Q: The target is a DUF1415 domain-containing protein from Alteromonadaceae.

Target sequence: MKLEDRVAIATREWVANVVIGYNFCPFARPVFEPDRIKYAVDHSDNVADVLETLYQGCLELRENDNIATTLVIFDNCAQNFDDYLDVLAMAERLMEQSGFSGEFQLASFHPDYQFDGEDESSPGNFTNRSPYPTLHIIREHDIEQAMRGKEDSSAIYERNMRKAESFGCEHFASILDDLRKR

Starting minibinder sequence: MREEILRRVSGIEDEEELERAFRYYMDFVERAIASRDLSPEETEELIDLVAELLLAYIATKPRIAQ

This is the structural model for those sequences.
């Protein structure tokens, strides 16, 4: 399907060129290439609408196997990282109270993402720096299937850190800046 | 106070009143959390309330609308 939304297009390009292109998530290509990622952009200026979009995204994934996974992307509220973390906490609680937490899991992405214990300038943060704030709804079953290889999720993390360090912050920042300008 | 808010939202029979109440309470809670003036316990209580408010709204809206 063609994407018309500029925010969705920028996010799709980020998945292709950064996430897949640098192998930050080795499970992304199998769902990206058959066009099974849904990009659910919410342009509203309030967090309540973003959370409702997330809730509806979970319902949709439960009932529609044609969608492998959904990215909930918001460009008009809670844009700074601290406010995003509040939204993430609210979203996690909503997942728990809705009964989704055993069925789906959230992954977090943000333009200024910073891992706990990492310096803001650490190149490794770019594994999770998306063009726009994003909540990624992932089926727990798909995570379980992916992890059956049993090879060390910590090894993936460490490899990602080394790769990000080898290219450096300016490299990834310029890619993200170009995507956001579109 | 939390139980009173949830009971009120769940009992609203008018769609416009439901929308106004929902948005008022969600905005209030979001602003309170963003103020950074709360204890960790107070923040957790408000995060719980956000989830509960949204679920009450979602459950109530179909009973009123259409």
């Amino acid at each position: 399907m063609k994407l018309e939304d500029r925010v969705a297009i920028a996010t799709r390009e980020w998945v292709a060129n950064v996430v897949i292109g640098y192998n930050f998530c080795p499970f992304a290509r199998p769902v990206f290439e058959p066009d099974r990622i849904k990009y659910a952009v919410d342009h509203s200026d309030n967090v309540a609408d973003v959370l409702e979009t997330l809730y509806q995204g979970c319902l949709e994934l439960r009932e529609n196997d044609n969608i492998a996974t959904t990215l909930v992307i918001f460009d008009n509220c809670a844009q700074n990282f601290d406010d995003y973390l509040d939204v993430l906490a609210m979203a996690e609680r909503l997942m728990e109270q809705s009964g989704f937490s055993g069925e789906f899991q959230l992954a977090s992405f943000h333009p200024d993402y910073q891992f706990d214990g990492e310096d803001e300038s650490s190149p490794g943060n770019f594994t999770n720096r998306s063009p726009y704030p994003t909540l990624h709804i992932i089926r727990e079953h798909d995570i379980e299937q992916a992890m059956r290889g049993k090879e060390d999720s910590s090894a993936i993390y460490e490899r990602n850190m080394r790769k990000a360090e080898s290219f450096g912050c300016e490299h990834f920042a310029s890619i993200l800046d170009d995507l956001r300008k579109r | 106070m939390r139980e009173e808010i949830l009971r009120r939202v769940s009992g609203i029979e008018d769609e416009e009143e439901l929308e106004r109440a929902f948005r008022y309470y969600m905005d209030f809670v979001e602003r309170a959390i963003a103020s950074r003036d709360l204890s960790p316990e107070e923040t957790e209580e408000l995060i719980d309330l956000v989830a509960e408010l949204l679920l009450a709204y979602i459950a109530t809206k179909p009973r009123i609308a259409q």

A: All structures and binding effects here are computed, not measured, and may be mistaken.

Q: What does F22E+E52I do to the starting design?

A: It is expected to reduce affinity sharply. Binder Phe22 originally rests against target Ala48, while binder Glu52 only grazes target Gln97. The variant cannot be placed reliably, so its contacts are unknown. Putting a charge where a ring covered a nonpolar spot may be costly, but the mutations are not separated. The starting design remains the template for further changes.

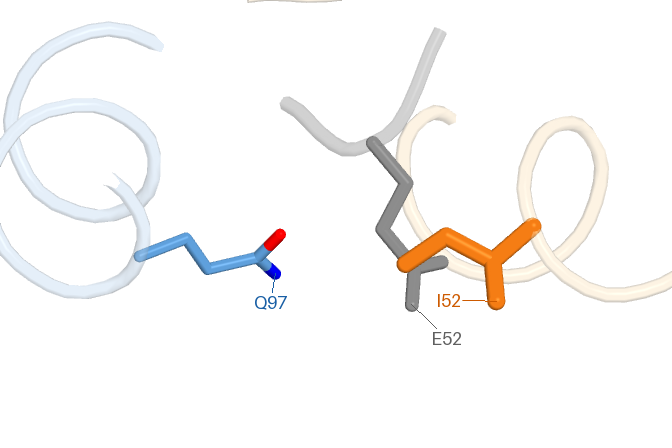
E52I near target Gln97, with the variant overlaid on the earlier pose: old side chain gray, new one orange, target residues blue. Throughout, dashed lines are the polar contacts of just the one model drawn; the text follows the consensus of the predictions, so the two can differ.

Q: How about L46A+I47Y?

A: This is a better predicted binder and becomes the template. In the binder's third helix, Ile47 meets target Ala89 and Arg93. Tyrosine keeps both, reaches target Met90 and Asp86, and hydrogen-bonds to the latter. Binder position 46 has no lasting contact either way, so the larger, polar-tipped side chain at 47 is the likelier cause.

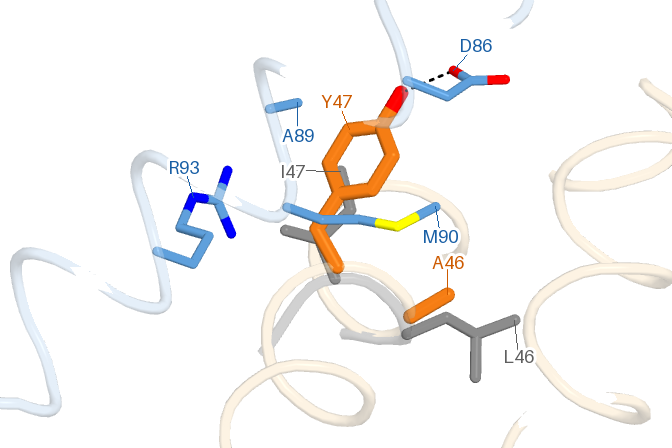
I47Y and L46A, with target Asp86, Ala89, Met90 and Arg93.

Q: What follows from E30D+D48G+A51V+L55Y?

A: A much poorer predicted binder, with no dependable placement. In the template, binder Glu30 hydrogen-bonds to the backbone of target Ala48, binder Asp48 pairs with target Arg93, and binder Leu55 lies among target Tyr55, Leu94, Gln97 and Ser98. A shorter acid, a helix-weakening glycine or a bulky ring could each disturb that arrangement.

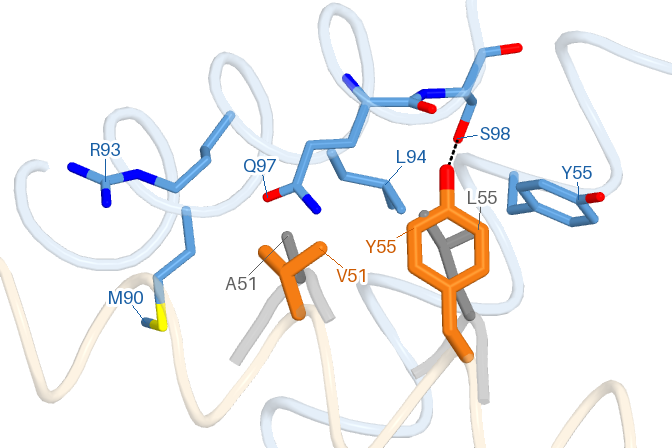
L55Y and A51V, with target Tyr55, Met90, Arg93, Leu94, Gln97 and Ser98.

Q: And Y47I+A51V+E52D+L54F?

A: That set is expected to reduce affinity, so the template stays. Binder Val51 adds target Met90 and Gln97, and binder Phe54 adds target Tyr55. However, restoring Ile47 gives up the hydrogen bond to target Asp86, and binder Asp52 loses a backbone hydrogen bond with target Gln97. These losses may outweigh the extra packing.

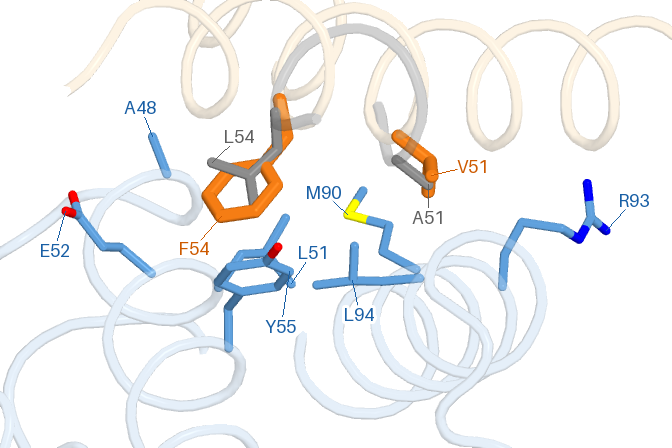
L54F and A51V, with target residues including Leu51, Tyr55, Met90 and Leu94.

Q: How does F22Y+A34K+A51V+A56V fare?

A: It is expected to enhance affinity, and all four mutations enter the template. Binder Ala51 touches target Arg93 and Leu94; valine extends to Met90 and Gln97 too, plausibly filling space along the target helix. Binder Lys34 gains contact with target Asp83, Tyr22 stays against target Ala48, and binder Val56 remains off the interface. Val51 and Lys34 are reasonable contributors, though neither is isolated.

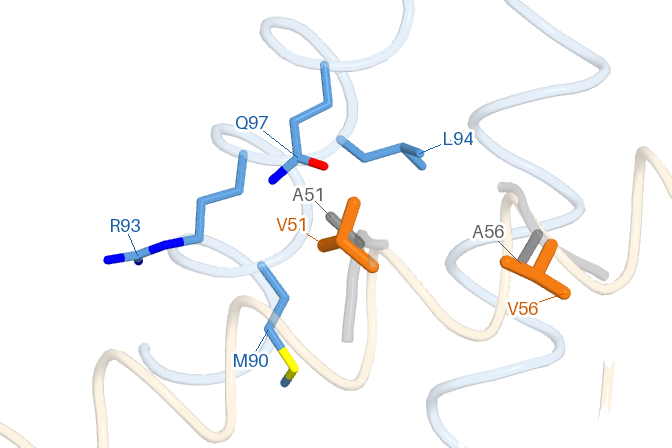
A51V and A56V, with target Met90, Arg93, Leu94 and Gln97.

Q: What about M26A+Y47W+V50T+I58A?

A: The variant is a far poorer predicted binder and is dropped. Binder Trp47 covers the same residues as tyrosine but lacks its hydrogen bond to target Asp86. Shortening binder Met26 nearly removes its contact with target Ala48. Binder Thr50 and Ala58 still meet target Met90 and Tyr55, respectively, but offer less nonpolar surface, which probably adds to the cost.

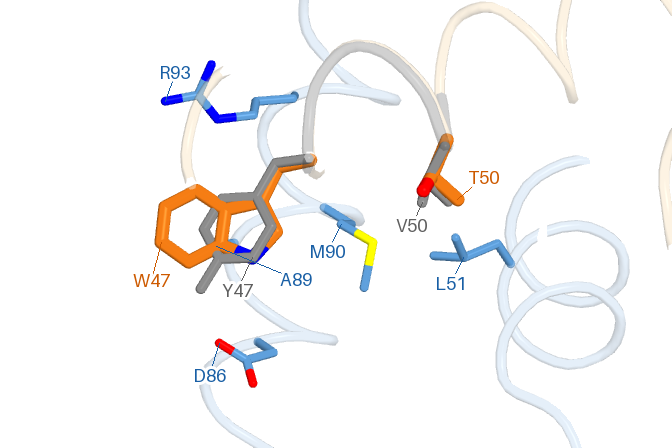
Y47W and V50T, with target Leu51, Asp86, Ala89, Met90 and Arg93.

Q: What is the effect of R23Q+M26A+E52D+Y57I?

A: It is expected to reduce affinity greatly. Neutral glutamine cannot keep binder Arg23's salt bridge to target Asp49, and binder Ala26 again scarcely reaches target Ala48. Binder positions 52 and 57 lose only marginal contacts, which points to the second helix's loosened hold as the main problem.

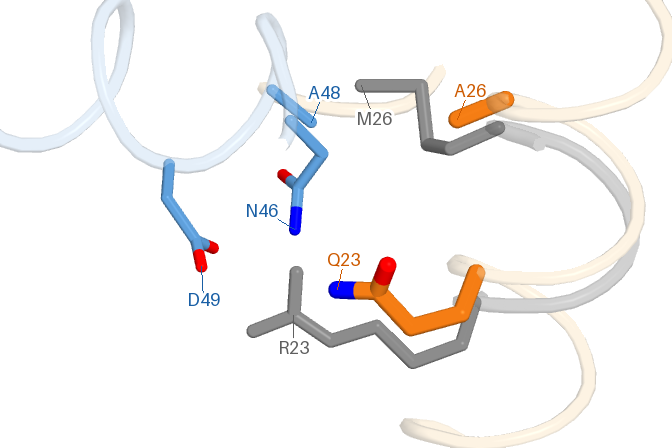
R23Q and M26A, with target Asn46, Ala48 and Asp49.

Q: And R23I+I33L+E44L+L54A?

A: This makes a much poorer predicted binder. The salt bridges from binder Arg23 to target Asp49 and from binder Glu44 to target Arg93 disappear, and binder position 33 loses target Asp86. Binder Leu54 sits against target Leu51, Glu52 and Leu94, whereas alanine only brushes Leu51, probably leaving a gap. A new bridge from binder Lys61 to target Glu52 does not appear to compensate.

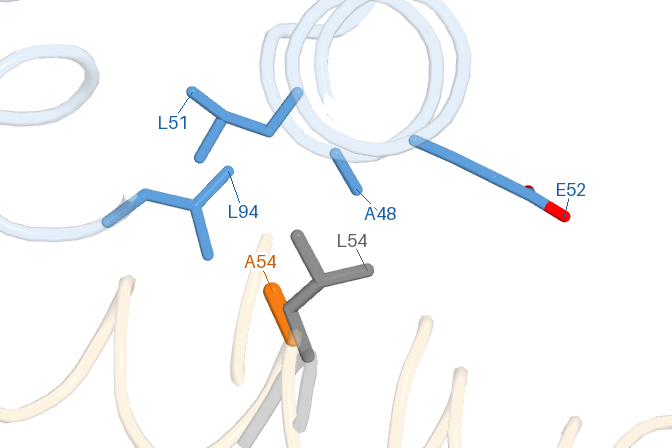
L54A, with target Ala48, Leu51, Glu52 and Leu94.

Q: Where does E13D+Y47K+E52D+L54F land?

A: Predicted affinity is about unchanged, and the template stays. Binder Lys47 replaces tyrosine's hydrogen bond to target Asp86 with a salt bridge and keeps the surrounding packing, but brings positive charge near target Arg93. Binder Phe54 gains target Tyr55 as binder Leu55 loses it. Binder positions 13 and 52 have little or no contact, so the trades at 47 and 54 may simply balance.

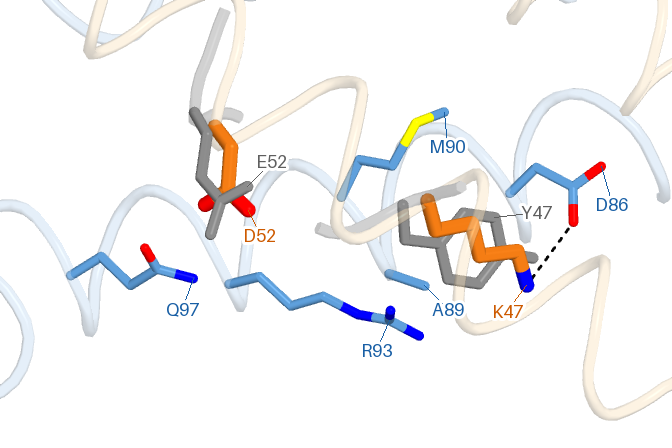
Y47K and E52D, with target Asp86, Ala89, Met90, Arg93 and Gln97.

Q: What happens with I33A+L54Q?

A: The pair is expected to reduce affinity steeply, and the binder's position becomes uncertain. In the template, binder Ile33 lies against target Asp86 and Met90, and binder Leu54 meets target Leu51 and Leu94. Trimming one side chain and making the other polar probably weakens separate parts of the hydrophobic interface at once.

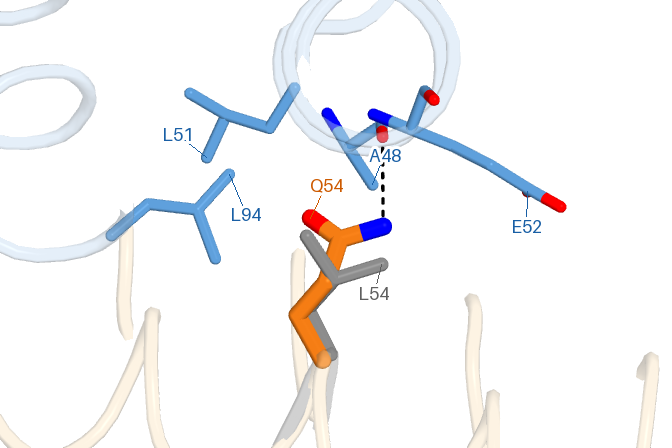
L54Q, with target Ala48, Leu51, Glu52 and Leu94.

Q: How about R23E+M26L+E44R+Y47N?

A: It is a far poorer predicted binder. The charge reversals at binder positions 23 and 44 remove their bridges to target Asp49 and Arg93, as might be expected when each takes its partner's charge. Binder Asn47 retains only target Met90 from tyrosine's broad footprint. Binder Leu26 still contacts target Ala48, making it a less likely culprit.

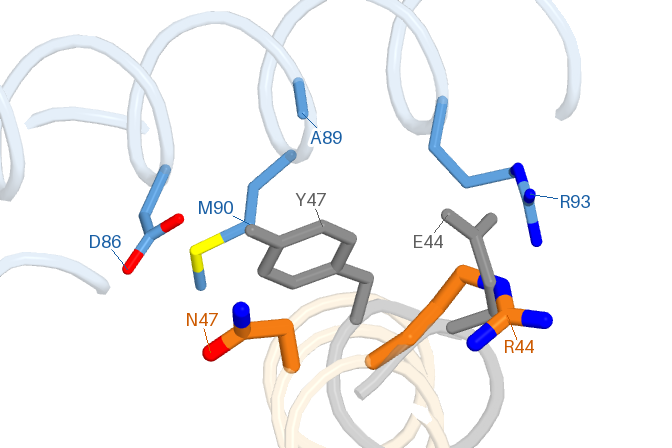
Y47N and E44R, with target Asp86, Ala89, Met90 and Arg93.

Q: What does V50Y+V51R+L55E+Y57R give?

A: These mutations are expected to reduce affinity substantially. Binder Arg51 loses valine's contacts with target Met90 and Arg93 and lies toward Gln97 and Ser98, while binder Glu55 gives up nearly all of leucine's packing. Binder Tyr50 reaches more of the target and binder Arg57 pairs with target Glu52, but the whole binder moves. Bulk and charge in the middle of the interface probably spoil the fit despite the new contacts.

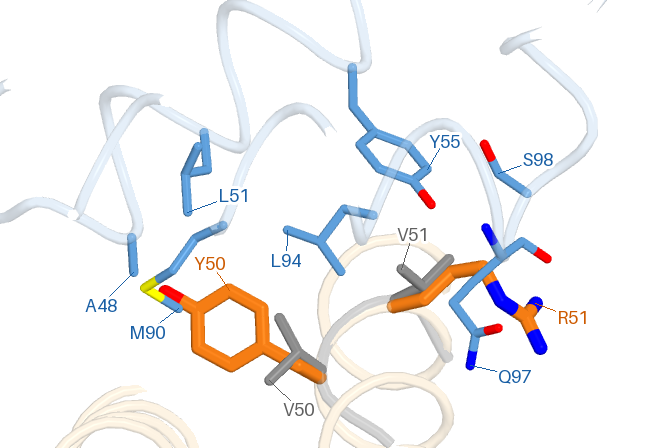
V51R and V50Y, with the old binder overlaid on the new pose, near target Leu51, Met90, Leu94 and Gln97.

Q: And Y22T+R36K+Y47F+D48E?

A: The result is a poorer predicted binder. Binder Thr22 lets go of target Ala48. In the binder's loop, Lys36 keeps the bridges to target Asp83 and Asp86 but lacks arginine's hydrogen bond to the target's Asp82 backbone. Binder Phe47 has no hydroxyl for target Asp86, and binder Glu48 loses the bridge to target Arg93. Even conservative swaps can remove specific polar contacts, and here the losses may add up.

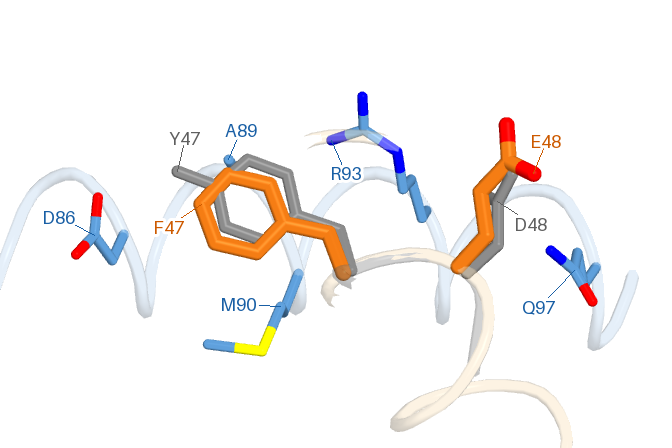
Y47F and D48E, with target Asp86, Ala89, Met90, Arg93 and Gln97.

Q: What comes of Y22W+K34T+E44W+L54N?

A: It is expected to reduce affinity markedly, and no trustworthy complex emerges. Binder Glu44 loses the charge that pairs with target Arg93, and binder Leu54 turns small and polar where it faced the target's leucines. Either could matter, as could disturbing binder Tyr22 at target Ala48 or binder Lys34 at target Asp83.

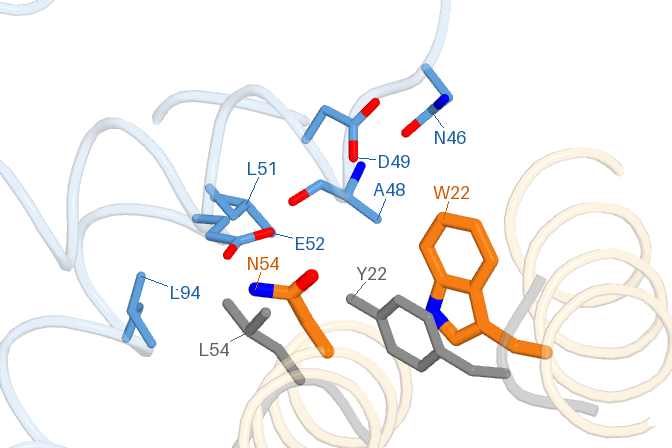
L54N and Y22W, with target residues including Ala48, Leu51, Glu52 and Leu94.

Q: How does S10A+E15A+V29L+Y47K compare?

A: It is a comparable predicted binder and is not carried forward. Binder positions 10, 15 and 29 make no persistent target contact before or after. Binder Lys47 again bridges to target Asp86 while sitting near the like-charged Arg93, apparently a fair exchange for tyrosine.

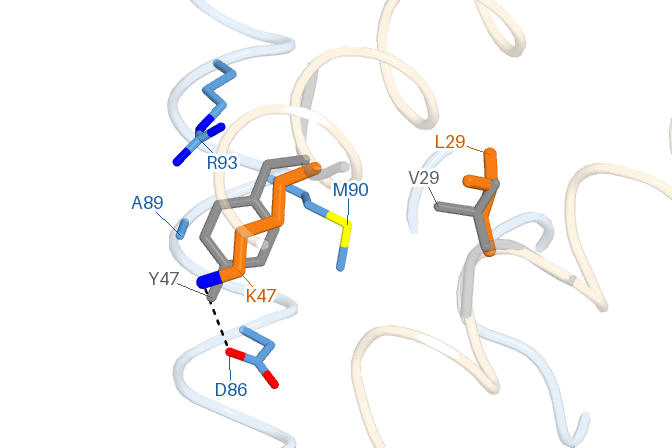
Y47K and V29L, with target Asp86, Ala89, Met90 and Arg93.

Q: What about V29L+E52D+L54F+P62E?

A: This variant is expected to enhance affinity and becomes the template. Binder Phe54 keeps leucine's contacts with target Leu51, Glu52 and Leu94 and adds target Tyr55, which binder Leu55 gives up. Binder Leu29 and Glu62 stay off the target, and binder Asp52 only skims target Gln97. The ring may suit this nonpolar patch, but L54F also appears in earlier variants that bring no gain, both lacking Tyr47. Any benefit may depend on context, and the contacts do not settle the cause.

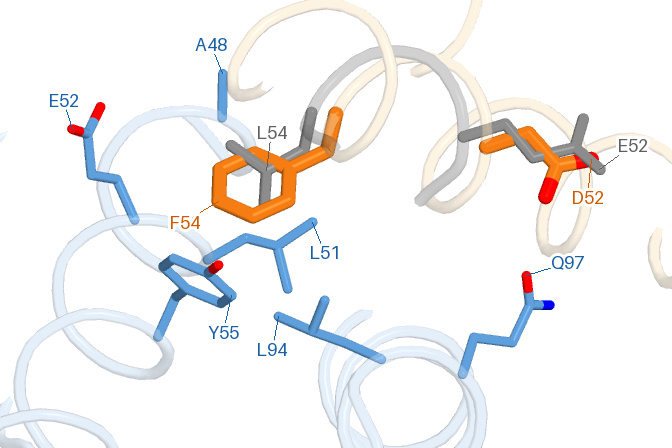
L54F and E52D, with target Ala48, Leu51, Glu52, Tyr55, Leu94 and Gln97.

Q: And Y25H+I58R?

A: Expected affinity stays much the same, as does the template. Binder Arg58 preserves isoleucine's contact with target Tyr55 and adds a salt bridge to target Glu52, while binder position 25 remains off the interface. The bridge may gain little because both charges are already well stabilized by water.

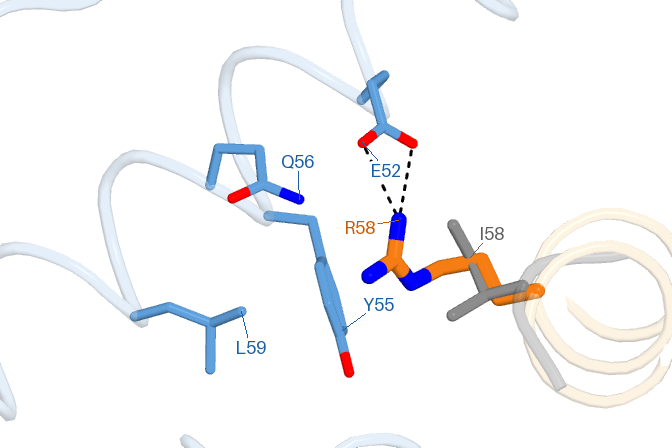
I58R, with target Glu52, Tyr55, Gln56 and Leu59.

Q: What does D27S+Y47K do?

A: It leaves predicted affinity roughly level and is not adopted. Binder Lys47 pairs with target Asp86 and keeps Met90, but loses Ala89 and Arg93. Target Arg93 exchanges its bridge to binder Glu44 for one to binder Asp52, which may cushion the change. Binder position 27 has no stable contact in either form.

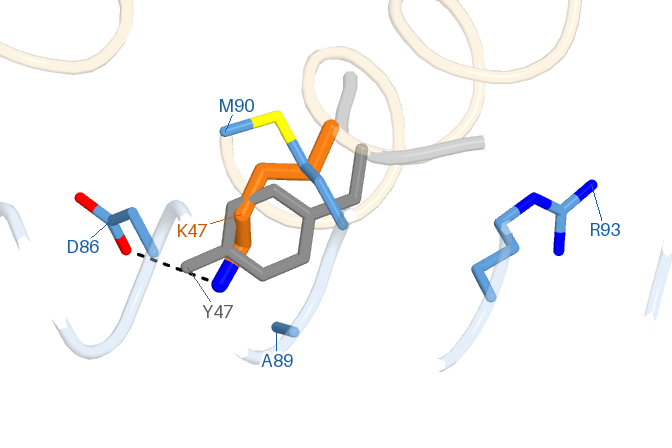
Y47K, with target Asp86, Ala89, Met90 and Arg93.

Q: Which design is best overall?

A: The template carrying F22Y+V29L+A34K+L46A+I47Y+A51V+E52D+L54F+A56V+P62E, a far better predicted binder than the start, with a confidently modelled interface.

Its sequence: MREEILRRVSGIEDEEELERAYRYYMDFLERAIKSRDLSPEETEEAYDLVVDLFLVYIATKERIAQ

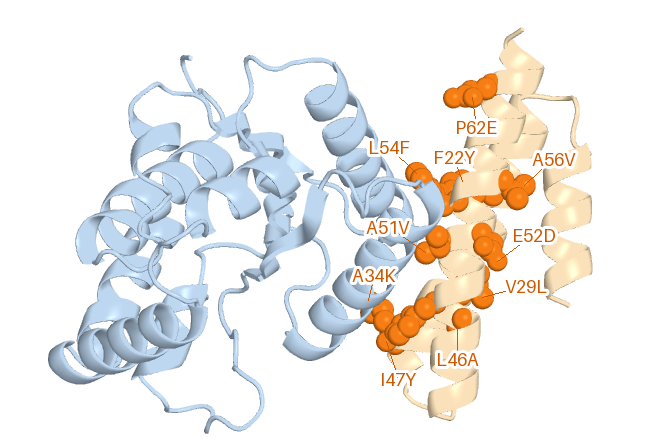
The final complex, with the target pale blue, the binder pale orange and side chains that differ from the start as orange spheres.

Q: What does this target want from a binder?

A: The predictions favor a nonpolar center bordered by matched charges. In the center, binder Ile33, Val50, Val51, Phe54, Leu55 and Ile58 cover target Leu51, Tyr55, Met90 and Leu94. Valine fits binder positions 50 and 51, position 54 suits leucine or phenylalanine, and 58 tolerates arginine. Binder Tyr22 and Met26 supply the bulk to cover target Ala48, with binder Glu30 beside target Val47.

At binder position 47, they favor a long side chain that lies along the target helix and makes a polar contact with target Asp86: tyrosine, or about equally lysine. Around the edge, they favor binder Arg23 facing target Asp49, binder Arg36 facing target Asp83 and Asp86, and binder Glu44 and Asp48 facing target Arg93.

They disfavor removing or reversing those charges, shrinking binder positions 22, 26 or 33, making 54 small or polar, and crowding 50, 51 and 55 with large or charged side chains. Because every variant combines mutations, these preferences for single positions remain inferences.